# Design review: a nanobody against a Streptomyces peptidase inhibitor

Target sequence: MKKTRSAGTRTVRWAGAVMLSVVGLSLTAPQAQAAKSDCYAGAFCAYTQDSFAGTPGKVYENNTDLTGFNSFAHPKSIYNHGNSCDVTIYTGKGYTGSQMTIERGDAYTLGSGSTFRLNGIASNKWVNCR

Starting nanobody, numbered sequentially along the chain: QVQLVETGGGLVQAGGSLRLSCAASGSISSIRTMGWFRQAPGKEREFVATISWSGGSTYYADSVKGRFTISRDNGKNMVYLQMHSLKPEDTAIYYCAAFETSGYYVSIKKAYWGQGTQVTVSS

Modelled complex:
């Protein structure tokens, strides 16, 4: 299914800074680390664990290529904490492949049969901004 | 309107077992997935398990795999959560949830929620 909204030809950047997470020293560190609150306002976030556990990958802009970032490779939970927009995610680079739009403020658990859990989120575009 | 009613919560010692039940009623023809979430004091509501209504496919949070089993009753609008090997960290209010989407993509914002049932696991 192809759903296109011409949003112009903006250059897309990776904006997620994950190095603020604690460099995990293993199993002895406190395990009650991440929550949806680690997905800062303005971000779309992907977590490799259920229930928004662990340090999320964060994006604030449109990105044509997220394949270099582990948080987006096999996410188990995702959260749109964007300020004003929905976010459309894609399994292919450059807004190609299967797509799904996550409404502003919505969060999802991705089951093991989910295309995005199996194939990853390879690009994202902020849409329906208000 | 979808109504979800949970029963079966209570106090149990660590290592013990409980079985939660959820009855769904009302405008349920559009429901495709049901499940359980939980919320401990001071924490966000977290996913526990889901079951697809038509196919029976299940999905579990890593923290409960092997200890909890979700199931449903054919011919009734009932979903169950069998909990074994309970730990103090399982202490929470357990919420039944219903979704109009398949179990692979469960939206937290669009869920129908029950009132919750308290599970307390003492050490």
């Amino acid at each position: 299914m192809k759903k296109t909204r011409s949003a112009g030809t903006r250059t897309v950047r990776w904006a997620g800074a994950v190095m603020l997470s604690v460099v995990g020293l293993s199993l002895t560190a406190p395990q009650a680390q991440a929550a949806k609150s680690d997905c800062y306002a303005g971000a779309f976030c992907a977590y490799t664990q259920d229930s928004f556990a662990g340090t999320p990958g964060k994006v604030y802009e449109n990105n044509t290529d997220l394949t270099g970032f582990n948080s987006f490779a096999h996410p188990k939970s995702i959260y749109n904490h964007g300020n004003s927009c929905d976010v459309t995610i894609y399994t292919g680079k450059g807004y190609t492949g299967s797509q799904m739009t996550i409404e502003r403020g919505d969060a999802y658990t991705l089951g093991s049969g989910s295309t995005f859990r199996l194939n990853g989120i390879a690009s994202n575009k902020w849409v329906n901004c208000r | 309107q979808v109504q979800l009613v949970e029963t079966g919560g209570g106090l149990v010692q660590a290592g013990g077992s409980l079985r939660l039940s959820c009855a769904a009623s009302g405008s349920i023809s559009s429901i495709r997935t049901m499940g359980w979430f939980r919320q401990a004091p001071g924490k966000e509501r977290e996913f526990v398990a889901t079951i697809s209504w038509s196919g029976g496919s299940t999905y579990y949070a890593d923290s409960v795999k092997g200890r909890f089993t979700i199931s449903r009753d054919n011919g009734k609008n009932m979903v169950y959560l069998q909990m074994h090997s309970l730990k103090p960290e399982d202490t929470a209010i357990y919420y039944c949830a219903a979704f109009e989407t398949s179990g692979y993509y469960v939206s937290i914002k669009k869920a129908y929620w029950g009132q919750g049932t308290q599970v307390t696991v003492s050490s």

All structures and binding effects described here were predicted by computation, and none is an experimental result.

## CDR3 along the target strand

The first step changed I to T at position 108 of the binder, in CDR3, and computed binding went down. I108 had rested against target A107 and shared a backbone hydrogen bond with it. The variant could not be placed reliably on the target. Threonine can make the same backbone bond, so the loss of nonpolar surface was the likelier cause, and I108 stayed.

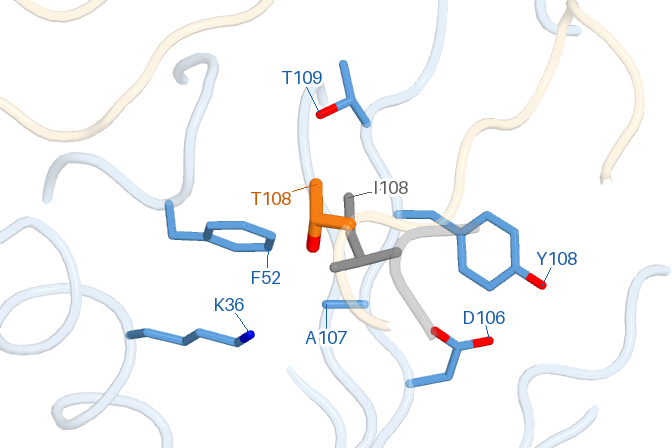
I to T at position 108 beside target F52, A107 and T109, with the old side chain gray, the new one orange and target residues blue. Here and below, any dashes link polar atoms that lie close in one sampled model; only those that persist from model to model count as bonds in the text.

Next came S to M at position 107 together with K to N at position 109, and predicted affinity fell. S107 had hydrogen-bonded to target D106 and leaned on target Y108, while K109 had contacted target D106 and the backbone of target R104. With no dependable structure and both changes made at once, neither could be blamed alone. Both were dropped.

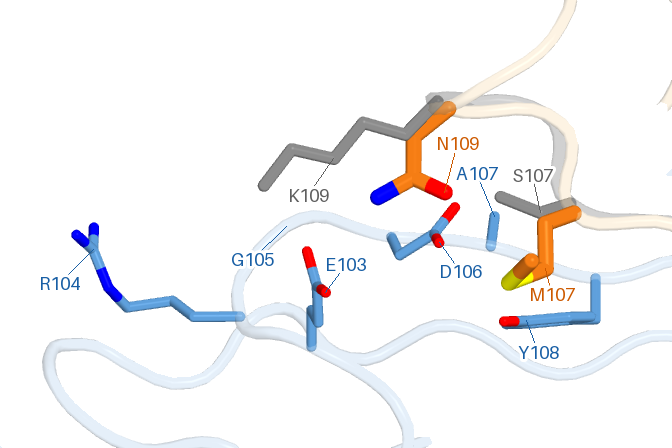
S to M at position 107 and K to N at position 109, laid onto the earlier design's pose near target R104, D106 and Y108.

With Y to F at position 105, computed binding went down. Y105 had nestled among target M100, Y108, L110, S114 and F116, and hydrogen-bonded to the backbone of target T115. Phenylalanine keeps the ring but lacks the hydroxyl, which suggested that this polar tip mattered, although the variant's binding mode was uncertain. The tyrosine was retained.

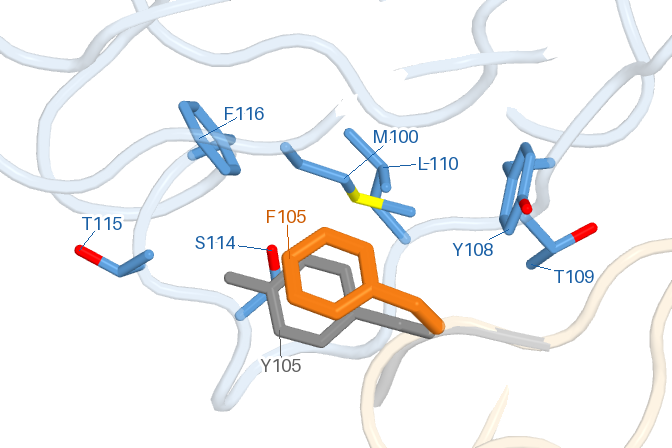
Y to F at position 105 among target M100, Y108, L110 and T115.

Predicted affinity also fell with S to R at position 107. Arginine might in principle have paired with target D106, but no trustworthy arrangement emerged. The small serine probably fitted beside target D106 and Y108 in a way a long side chain could not, a reading consistent with the earlier methionine variant. S107 stayed.

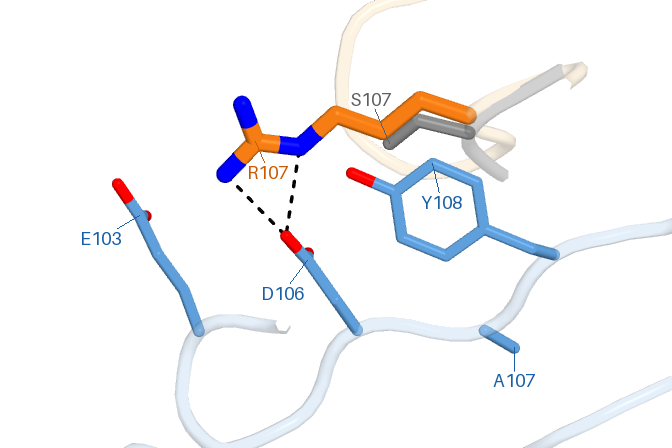
S to R at position 107 near target E103, D106 and Y108.

The following step, Y to R at position 105, sent computed binding down. The new contacts could not be established, but a flexible, charged side chain was plausibly a poor match for the largely nonpolar surface of target M100, Y108 and L110. The starting sequence remained the working design.

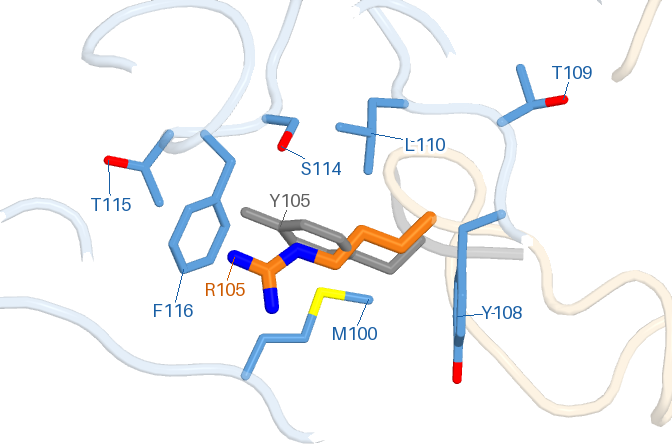
Y to R at position 105 beside target M100, Y108, L110 and F116.

With V to W at position 106, predicted affinity rose sharply. V106 had lain against target T109, joined to it by a backbone hydrogen bond. W106 kept both interactions and also reached target G111. Glycine leaves the backbone exposed, which may have given the broad indole ring a surface to cover. The binder also shifted, and its framework residue E46 met target S51. W106 entered the working design.

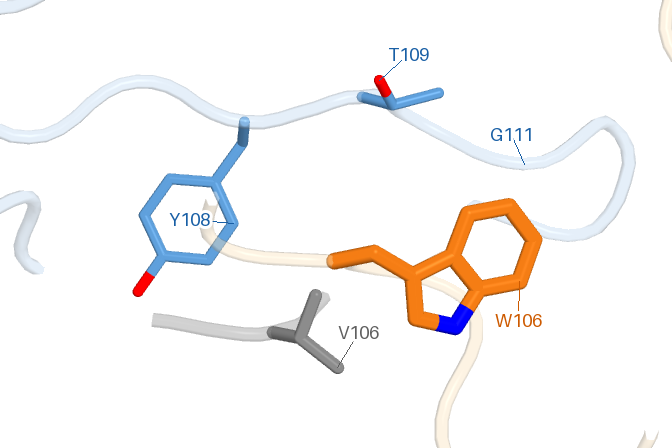
V to W at position 106 with target Y108, T109 and G111.

## The CDR3 lysines and the acidic patch

Changing K to D at position 109 drove computed binding far down. In the working design, K109 formed a salt bridge with target E103, hydrogen-bonded to the backbone of target R104, and met target D106 through packing and its own backbone. The variant had no reliable placement. An aspartate facing these acidic residues probably turned attraction into repulsion, and the lysine was kept.

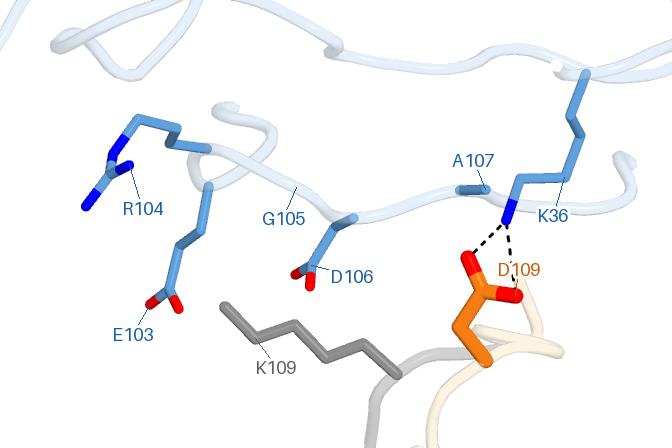
K to D at position 109 near target E103, R104 and D106.

The next step combined K to I at position 109 with K to R at position 110, and predicted affinity fell steeply. Both lysines had formed salt bridges with target E103, and K110 had also hydrogen-bonded to target Y108. Isoleucine removes a charge, whereas arginine keeps it in a different shape. The resulting complex was too uncertain to read, and the two effects could not be separated. Neither change was adopted.

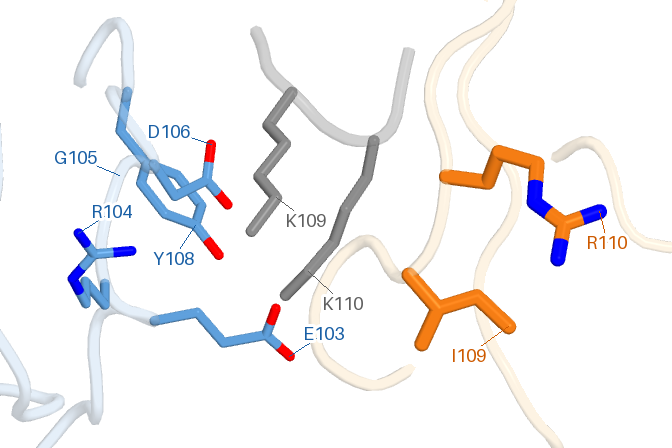
K to I at position 109 and K to R at position 110, laid onto the earlier design's pose near target E103, D106 and Y108.

## CDR2 and the middle of CDR3

In CDR2, Y to Q at position 59 made computed binding go up. Y59 had only grazed target S112, whereas Q59 hydrogen-bonded to both its side chain and its backbone. A flexible amide may have suited this polar loop, though the binder also moved, so the gain need not have been purely local. Q59 was carried forward.

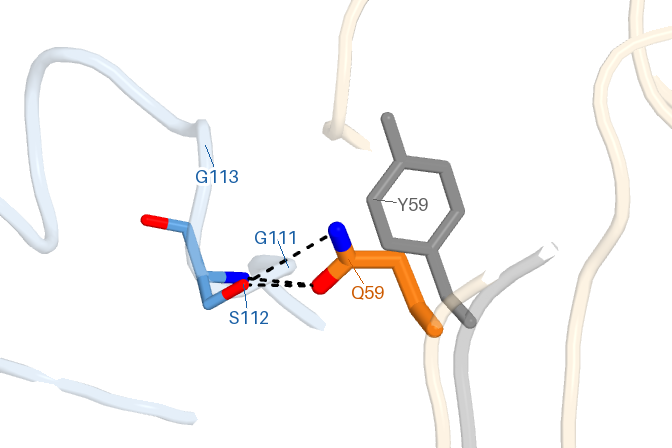
Y to Q at position 59 beside target G111, S112 and G113.

Then Q to Y at position 59 was paired with I to Y at position 108, and predicted affinity rose. The restored Y59 gave up the hydrogen bonds to target S112, merely brushing it and target G113, and binder K110 lost its hydrogen bond to target Y108. The binder's new Y108 kept the contacts with target A107, added packing against target F52 and Y108, and hydrogen-bonded to target T109.

Both changes entered the working design. Because position 59 had simply reverted, this sequence differed from the earlier W106 design only at position 108. That pointed to the new tyrosine as the source of the gain, probably through its aromatic contacts.

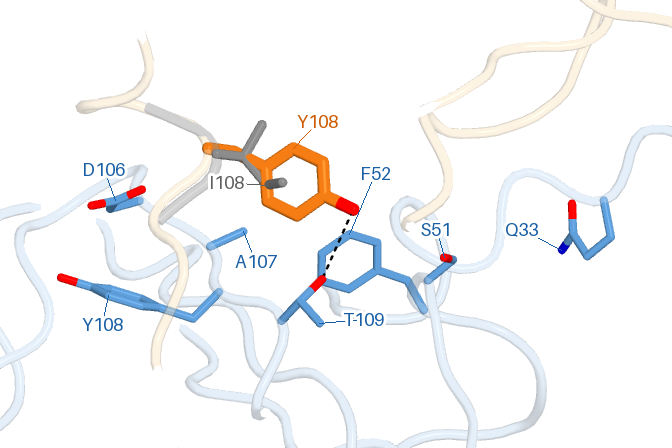
I to Y at position 108 among target F52, A107, Y108 and T109.

With S to A at position 107 and Y to G at position 108, computed binding went down by a wide margin. The changes removed the hydroxyl that had bonded to target D106 and the ring that had met target F52, A107 and Y108. Glycine may also have loosened the loop. No credible complex was obtained to show which loss mattered more, and both changes were discarded.

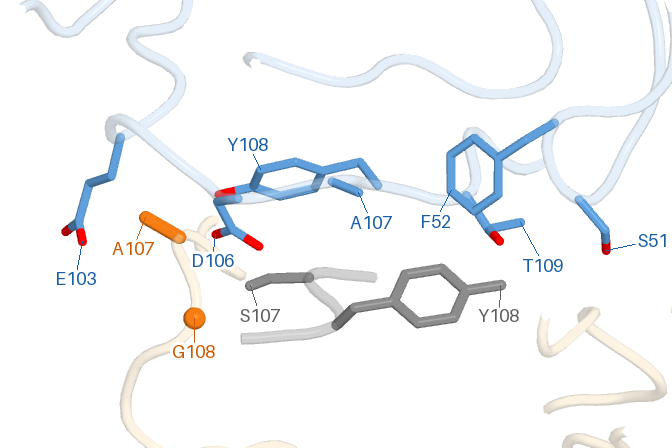
S to A at position 107 and Y to G at position 108, laid onto the earlier design's pose near target F52, D106 and A107.

Y to M at position 108, made alone, brought a large fall in predicted affinity. M108 preserved the backbone bond and packing with target A107 but lost the contacts with target F52, Y108 and T109. It thus resembled the original isoleucine, suggesting that this site rewarded the reach and shape of tyrosine beyond hydrophobicity alone. The binder kept Y108.

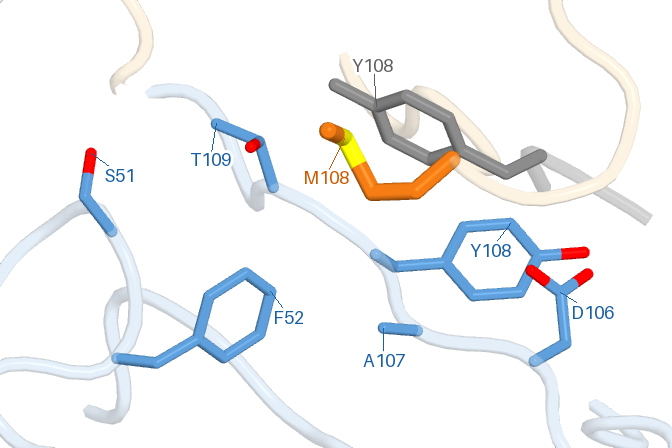
Y to M at position 108 with target F52, A107, Y108 and T109.

## CDR2 beside the target loop

Computed binding went down after a change of Y to R at position 59. Where Y59 had skimmed target S112 and G113, R59 hydrogen-bonded to the side chain and backbone of S112. Binder Y105 also gained a hydrogen bond to the backbone of target F116, and binder K110 regained its bond to target Y108. These contacts did not explain the decline, especially as glutamine had made similar bonds to the loop. Y59 stayed.

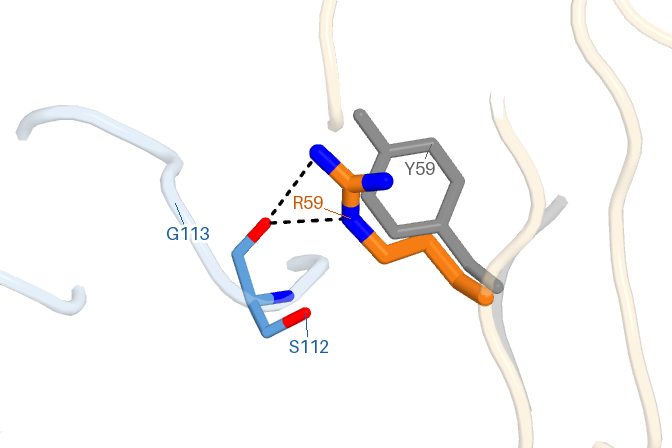
Y to R at position 59 beside target S112 and G113.

With Y to L at position 59, predicted affinity fell. L59 made only glancing contact with target S112 and no longer reached target G113, although binder Y105 gained a hydrogen bond to the backbone of target F116. Leucine offered the loop neither a polar group nor a flat ring, which may have counted against it. The working design was unchanged.

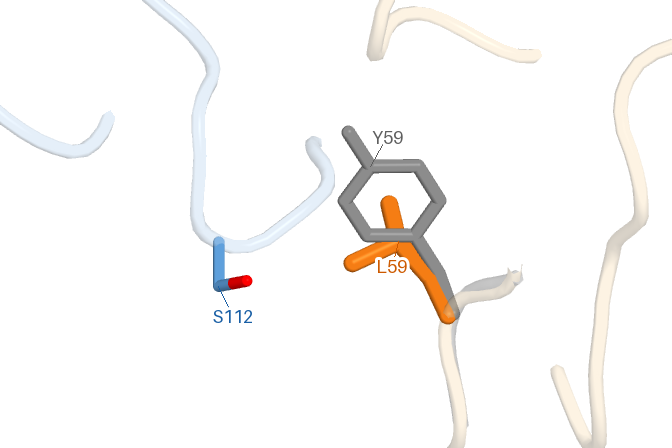
Y to L at position 59 beside target S112, with the old binder laid onto the new pose.

After Y to W at position 59, computed binding went up. In place of the tyrosine's marginal contacts, W59 settled against target G111 and hydrogen-bonded to the backbone of target S112. The indole probably helped by supplying a broad surface and a hydrogen-bond donor together. This change was kept.

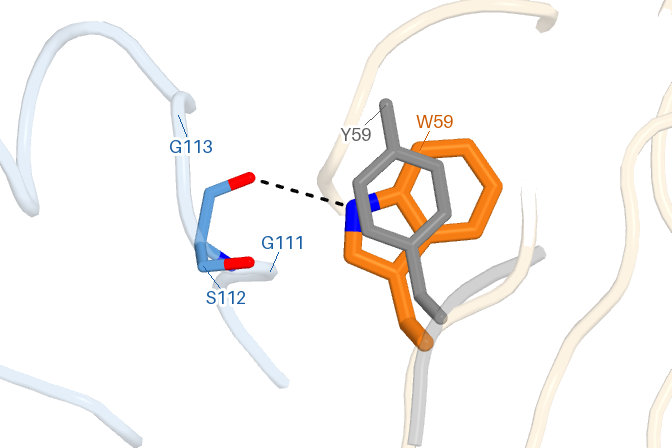
Y to W at position 59 with target G111, S112 and G113.

## The whole interface

The best design overall: QVQLVETGGGLVQAGGSLRLSCAASGSISSIRTMGWFRQAPGKEREFVATISWSGGSTWYADSVKGRFTISRDNGKNMVYLQMHSLKPEDTAIYYCAAFETSGYYWSYKKAYWGQGTQVTVSS

It differed from the start by Y to W at position 59, V to W at position 106 and I to Y at position 108. Its predicted affinity was far higher, and its interface was modelled with confidence.

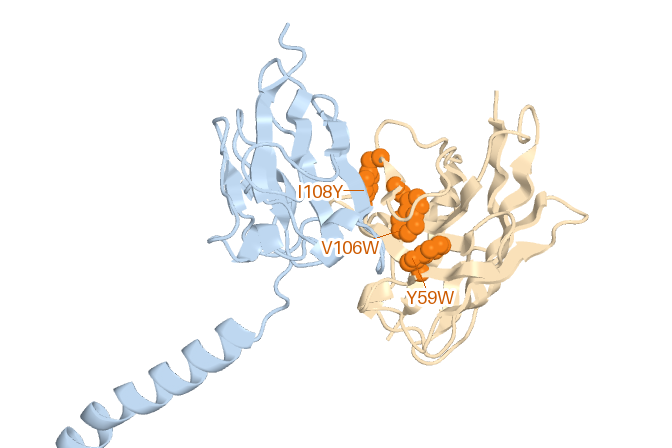
The whole final complex, with the target pale blue, the binder pale orange and the side chains that differ from the start as orange spheres.

The predictions favored a CDR3 running along the target strand, with the backbones of binder positions 104, 106 and 108 bonded to target G111, T109 and A107, respectively. On that footing they preferred large aromatic side chains: tryptophan at 106 over target T109 and G111, tyrosine at 108 against target F52 and Y108, and tyrosine at 105 against target M100, Y108 and L110. Position 107 did best as a small, polar serine beside target D106, and positions 109 and 110 as lysines facing target E103.

Outside CDR3, tryptophan at 59 was favored beside target G111 and S112. Glutamine also helped there, but the two were never compared in the same background. Binder framework residues E44, E46, F47 and D62 added contacts with target K36, D50, S51, K76 and T109, but were not varied.

The predictions argued against acidic charge at 109, long side chains at 107, smaller or nonaromatic replacements for tyrosine at 108, phenylalanine or arginine at 105, and leucine or arginine at 59. Extra hydrogen bonds alone did not ensure higher computed binding. The changes that lasted all added aromatic surface while preserving the backbone pairing.